Biochemist: Which surface of this BFN domain-containing protein, from the Terrabacteria group, does the minibinder cover?

Target: MGYHLRGLLLPAGVALSTDLPVVTLNQGIRLIPLTEDVLDALPAAPTGDLETKTLTHLTAPLAALITHLSQADRVAYVEAEYFGGTGTQVAAVWDGGRLIWGPEQGKLGPINHALRLLGVRRVPGQDEFERAGLNRYRHLEDWLE

Starting binder: MSEEITKKELKLALEWSASMIKEYDITKEELIAALREIRDNGEGTFKQPFYYYGNDEEETYNLVSKFLDWLDSQ

Predicted starting complex, target first:
């Protein structure tokens, strides 16, 4: 059961008007965990131009949500999946409905970079991942209960 | 003392080491110090990789210990 995360990360300071579950992390960062139940609850949306092949779960409904949320401020999409030290992470950032960075895939780094773009600053001994509190749970479902 | 590191485990440890050096812009000496802190105290700097390295803390500790023993034998 290594580490599994799929979610939207949002910067501090902007009130969110959404029916989706929102978890407040450290540094004011908000997380919307994208469980299968959350993804299944998204409204249908027209198929748009999908700009990335590396985002495993970027469906038309999810892209519409990201476009909507990114009108207020930047939105990051992140994936991380590791089992026994083997795995990868992916991150990308939107602003104003437009992809401004990524997608980037790698063993380490993409999530830290996305968090920097959301305003998280590394301090001695803690990278952006730890500063935001993404270490709170190892499993996606645990963020919601 | 840990069991001897396997070839598969060593490849994994070396890949993570390279990734950490690049991401955190640290020296090999700083990396080794961080690994020793995890082994000896369960604490350390730049902890993100250690949430991935094993499936839990015990597995991570075992892999770190095996890798440090291997490094000491070189």
């Amino acid at each position: 059961m290594g580490y599994h995360l799929r979610g939207l990360l949002l910067p501090a300071g902007v009130a969110l008007s959404t029916d989706l579950p929102v978890v407040t992390l450290n540094q004011g960062i908000r997380l919307i965990p994208l469980t299968e139940d959350v993804l299944d609850a998204l409204p249908a949306a027209p198929t748009g131009d999908l700009e990335t092949k590396t985002l495993t779960h970027l469906t038309a409904p999810l892209a519409a949500l990201i476009t909507h949320l990114s009108q207020a401020d930047r939105v990051a999409y992140v994936e991380a999946e590791y089992f026994g030290g083997t795995g990868t992470q992916v991150a990308a950032v939107w602003d104003g409905g437009r992809l401004i960075w990524g997608p980037e895939q790698g063993k380490l780094g993409p999530i830290n970079h996305a968090l920097r773009l959301l305003g998280v600053r590394r301090v001695p001994g803690q990278d952006e991942f730890e500063r935001a509190g993404l270490n709170r749970y190892r499993h996606l479902e645990d963020w919601l209960e | 003392m840990s069991e001897e590191i396997t070839k598969k485990e060593l490849k994994l440890a070396l890949e993570w080491s390279a990734s950490m050096i690049k991401e955190y812009d640290i020296t090999k000496e700083e990396l080794i110090a961080a690994l020793r802190e995890i082994r000896d105290n369960g604490e350390g700097t730049f902890k993100q990789p250690f949430y991935y390295y094993g499936n839990d803390e015990e597995e991570t500790y075992n892999l770190v210990s095996k890798f440090l023993d291997w490094l000491d034998s070189q």

Structural biologist: A patch of strands, loops and helices. Binder helix 1 lies against target K107 and L108, while helix 3 and the following loop reach target Y3, Y82, F129 and R138. All structures and binding effects here are predictions, not experimental findings.

Biochemist: What does M20Q/D56E do to the binder?

Structural biologist: M20 in helix 1 grazes target L108, and loop residue D56 grazes target R138. The predicted effect is strongly negative. No reliable pose emerges, which such light contacts do not explain.

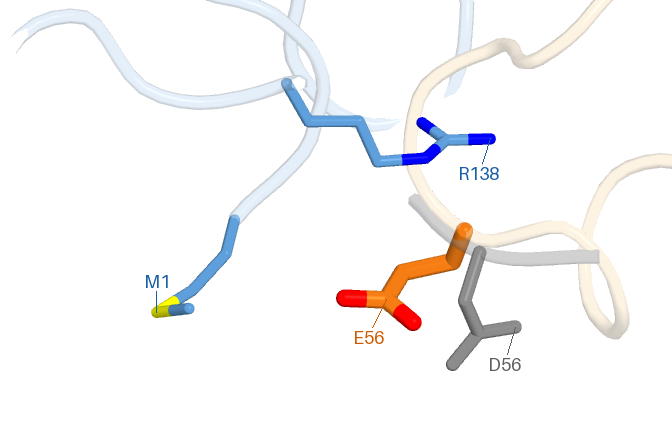
D56E overlaid on the earlier pose near M1 and R138, with the old side chain gray, the new orange and target residues blue. These views use one predicted model apiece and draw its polar contacts as dashes; only those that persist from model to model count as bonds in the text.

Biochemist: And L12E/Q48R?

Structural biologist: L12 in helix 1 brushes target G84, G85 and T86. Q48 in helix 3 hydrogen-bonds to target Q89, N112 and D127 and rests against L108 and F129. The modelled interaction gets much weaker. The binder shifts, E12 pairing with target K107 and R48 with E130. Salt bridges apparently cannot replace the glutamine's network.

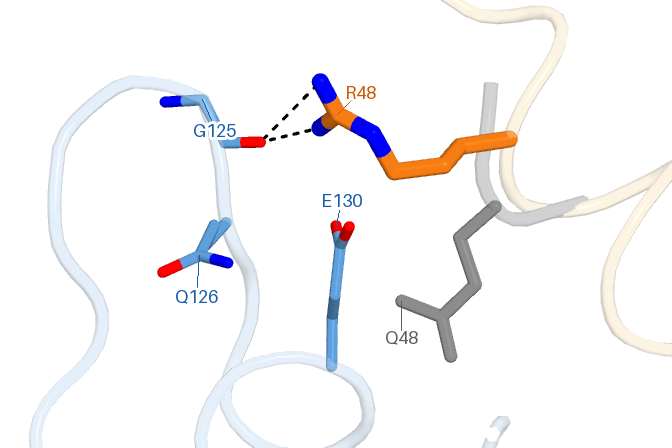
Q48R near target G125, Q126 and E130, with the old binder overlaid on the new pose.

Biochemist: What about E15Q/E23D, in helix 1?

Structural biologist: E15 skims target K107, while E23 touches L108, hydrogen-bonds to N112 and forms a salt bridge with R122. This mutant is expected to reduce affinity sharply. Q15 meets K107 and D23 keeps those partners, but binder Q48 loses Q89, L108 and N112. The shorter acid may disturb that neighboring network.

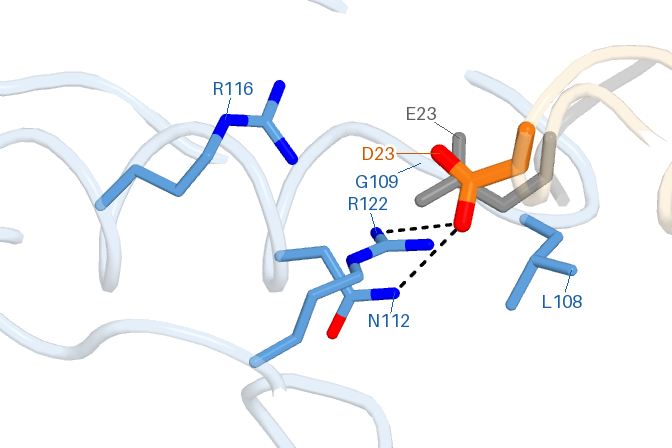
E23D with target L108, N112, R116 and R122.

Biochemist: How does Y51F/Y52M fare, in helix 3?

Structural biologist: Y51 lies against target F129 and hydrogen-bonds to N135. Y52 touches target Y3 and Y82, its backbone bonding to G85. The pair is predicted to stabilize the complex and becomes the current lead. F51 contacts Y3, N135 and R138, while M52 loses the G85 bond but adds F129. Nonpolar side chains may fit this aromatic patch better, though neither substitution is isolated.

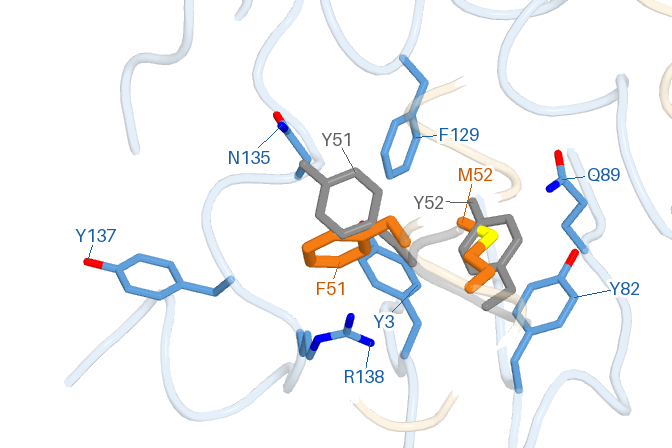
Y51F/Y52M among target Y3, Y82, F129, N135 and R138.

Biochemist: From that lead, E23A/D56G?

Structural biologist: E23 holds target N112 and R122, and D56 is just within reach of R138. By the model, this mutant is far less likely to bind. It has no dependable pose. Alanine cannot make the polar bonds, and glycine may loosen the loop.

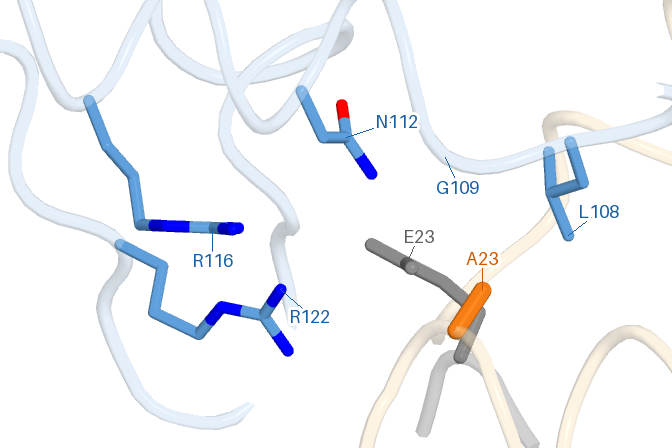
E23A beside target L108, N112 and R122.

Biochemist: And L12E/E23Q?

Structural biologist: L12 now rests on target G85, and E23 pairs with R122. The modelled interaction becomes much weaker, with no trustworthy pose. Glutamine keeps roughly the shape but not the charge, so the lost salt bridge is a plausible cause.

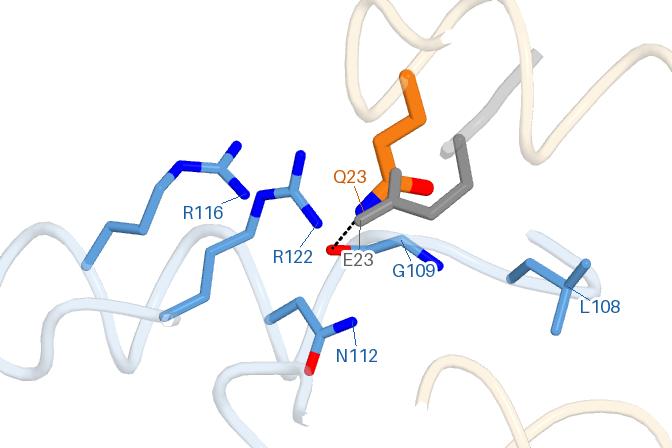
E23Q near target N112, R116 and R122.

Biochemist: What happens in the loops with T45E/N55Q?

Structural biologist: T45 touches target G125. N55 hydrogen-bonds to the backbone of target G2 and G84, and through its own backbone to R138. A large drop in affinity is expected. E45 still touches G125, but Q55 only contacts M1, suggesting that the longer amide misses its backbone partners.

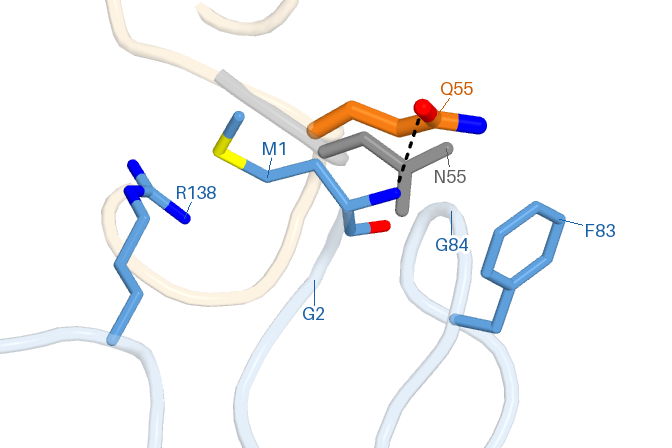
N55Q with target M1, G2, G84 and R138.

Biochemist: What about L12E/F51L?

Structural biologist: L12 sits on target G85, and F51 against Y3, N135 and R138. The modelled interaction gets stronger, so both substitutions join the current lead. E12 touches target T86 and forms a salt bridge with K107, while L51 keeps the ring's partners and adds F129. Either could help, and the earlier L12E setbacks probably reflect the accompanying changes at 48 and 23.

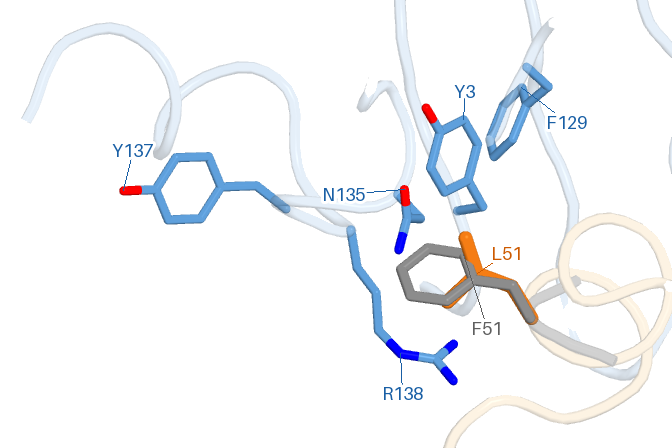
F51L among target Y3, F129, N135 and R138.

Biochemist: On that background, W16Y/Q48M?

Structural biologist: W16 in helix 1 lies against target Y82, K107 and L108 and hydrogen-bonds to the G85 backbone. Q48 bonds to Q89, N112 and D127. The change is predicted to destabilize the complex greatly. Both replacements keep the packing but lose the hydrogen bonds, so filling the space seems insufficient.

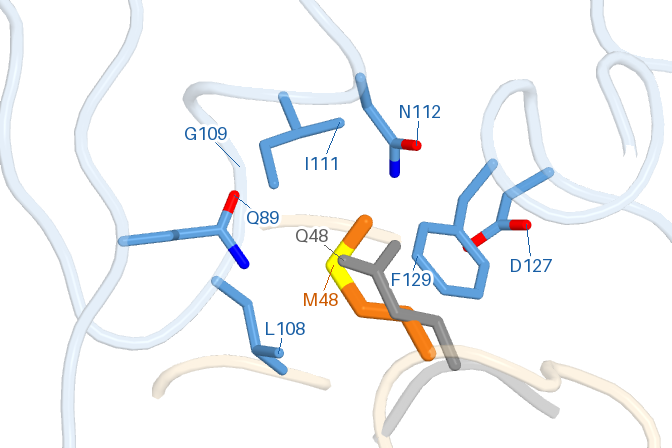
Q48M with target Q89, L108, N112, D127 and F129.

Biochemist: And M20W/T45L?

Structural biologist: M20 just reaches target L108, and T45 rests on G125. The predicted effect is negative, so the lead stands. W20 still only grazes L108, L45 skims G125 and E130, and binder E15 loses a salt bridge to K107. The extra bulk seems to find no pocket.

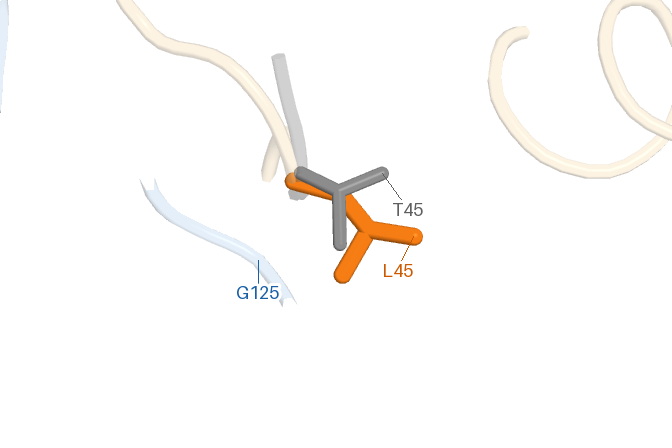
T45L beside target G125.

Biochemist: What does Q48L/L51A do?

Structural biologist: Q48 supplies its polar network, and L51 contacts target Y3, F129, N135 and R138. Binding becomes far less likely, by the model, and no convincing pose remains. Leucine cannot make glutamine's side-chain hydrogen bonds, and alanine probably leaves a gap.

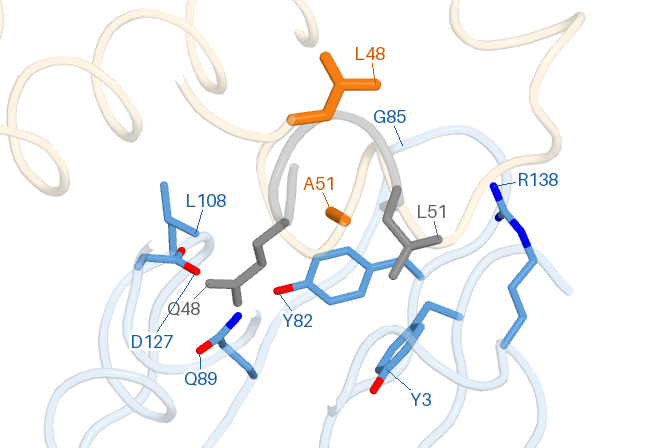
Q48L/L51A overlaid on the earlier pose near target Y3, Q89, L108, D127 and R138.

Biochemist: How about W16L/N55Y?

Structural biologist: W16 spans target Y82, K107 and L108, and N55 bonds to the G2 and G84 backbone. This is expected to reduce affinity greatly. L16 has no lasting contact, Y55 keeps only the backbone bond to R138, and binder E12 and E15 release K107. Leucine may be too small, and tyrosine too bulky.

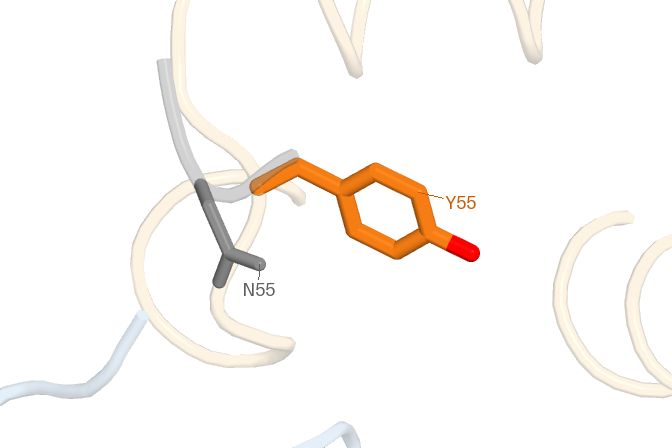
N55Y with the old binder overlaid on the new pose and no target residue near enough to draw.

Biochemist: And S19D/Y53S?

Structural biologist: S19 in helix 1 touches target L108, and Y53 in helix 3 bonds to G85, backbone to backbone. The modelled interaction gets far weaker. Both contacts survive and D19 reaches K107, but binder E12 loses its K107 salt bridge and G54 its bond to R138. Aspartate might compete for the lysine, though the cause is unclear.

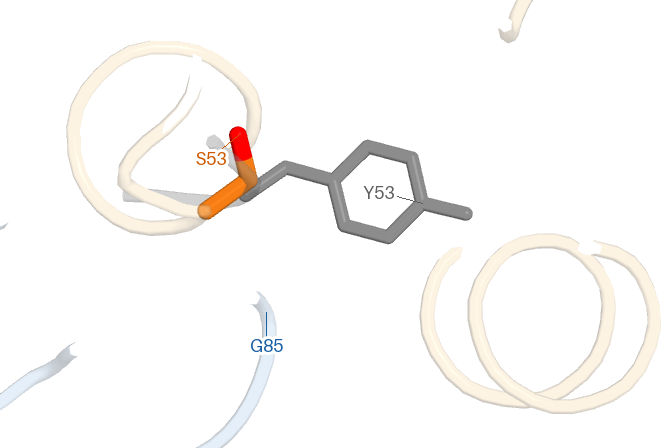
Y53S beside target G85.

Biochemist: What about M52E/D56E?

Structural biologist: M52 nestles among target Y3, Y82 and F129, while D56 brushes R138. The predicted effect is heavily negative, with no reliable pose. Burying a charge among aromatic rings is probably costly, although D56E also appeared in another mutant without a clear pose.

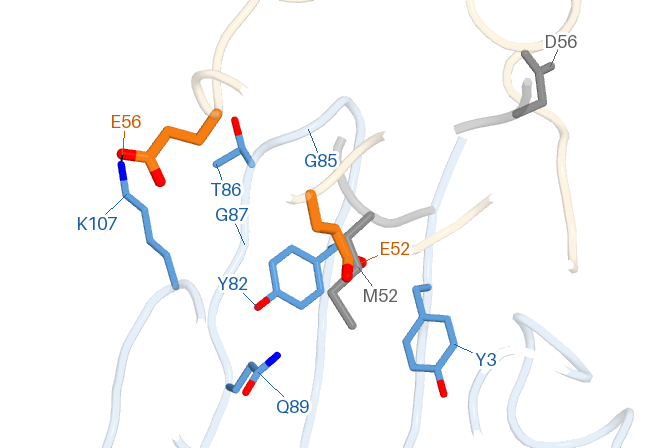
M52E/D56E with target Y3, Y82, G85 and K107.

Biochemist: And K47E/Y53R?

Structural biologist: K47 in helix 3 lies against target E130, and Y53 makes its backbone bond to G85. The pair is predicted to destabilize the complex severely. E47 gains a hydrogen bond to N135 but sits beside the like-charged E130. R53 keeps G85, while binder G54 loses R138 and N55 loses G2. Repulsion and a disturbed loop may both contribute.

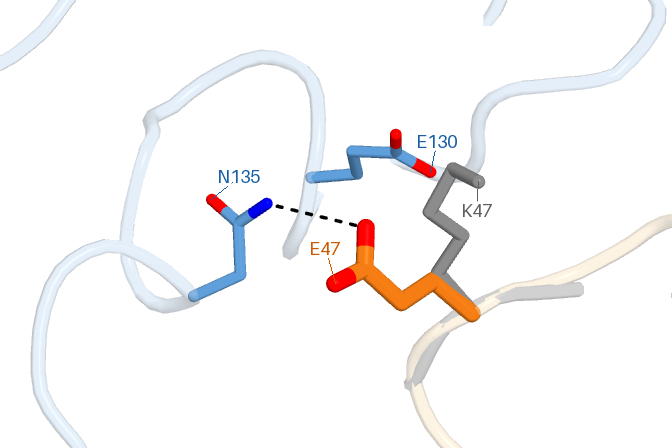
K47E with target E130 and N135.

Biochemist: What does T45D/Q48S give?

Structural biologist: T45 touches target G125, and Q48 links Q89, N112 and D127. Expected affinity falls steeply. D45 stays on G125, but S48 only skims F129 and E130, and binder W16 loses its G85 bond. Serine is polar but seems too short to reach the glutamine's partners.

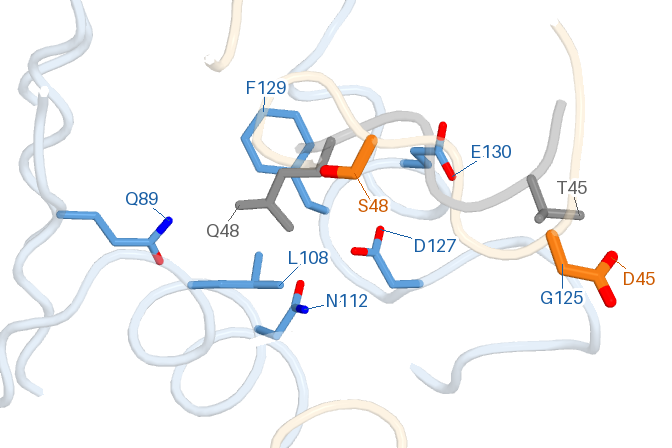
T45D/Q48S near target Q89, N112, G125, D127 and F129.

Biochemist: Which design comes out best overall?

Structural biologist: The one carrying L12E/Y51L/Y52M relative to the start. Its modelled interaction is much stronger, and its interface is predicted with confidence.

Final binder: MSEEITKKELKEALEWSASMIKEYDITKEELIAALREIRDNGEGTFKQPFLMYGNDEEETYNLVSKFLDWLDSQ

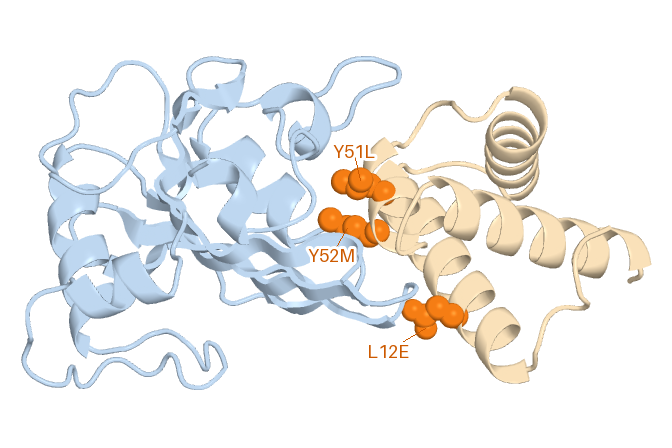
The final complex, with the target pale blue, the binder pale orange and side chains that differ from the start as orange spheres.

Biochemist: So what does this target want from a binder?

Structural biologist: The predictions favor nonpolar packing combined with precisely placed polar groups. Leucine at binder position 51 and methionine at 52 suit the patch around target Y3, Y82 and F129. Tryptophan at 16 covers target Y82, K107 and L108 while bonding to G85. Glutamine at 48 links target Q89, N112 and D127, and asparagine at 55 fits the G2 and G84 backbone. Glutamates at 12 and 15 face target K107, and glutamate at 23 faces R116 and R122.

Substitutions came in pairs, so individual roles are inferences. Still, the predictions argue against replacing W16, E23, Q48 or N55, even conservatively, and against alanine at 51, a charge at 52, or an acid at 47 beside target E130.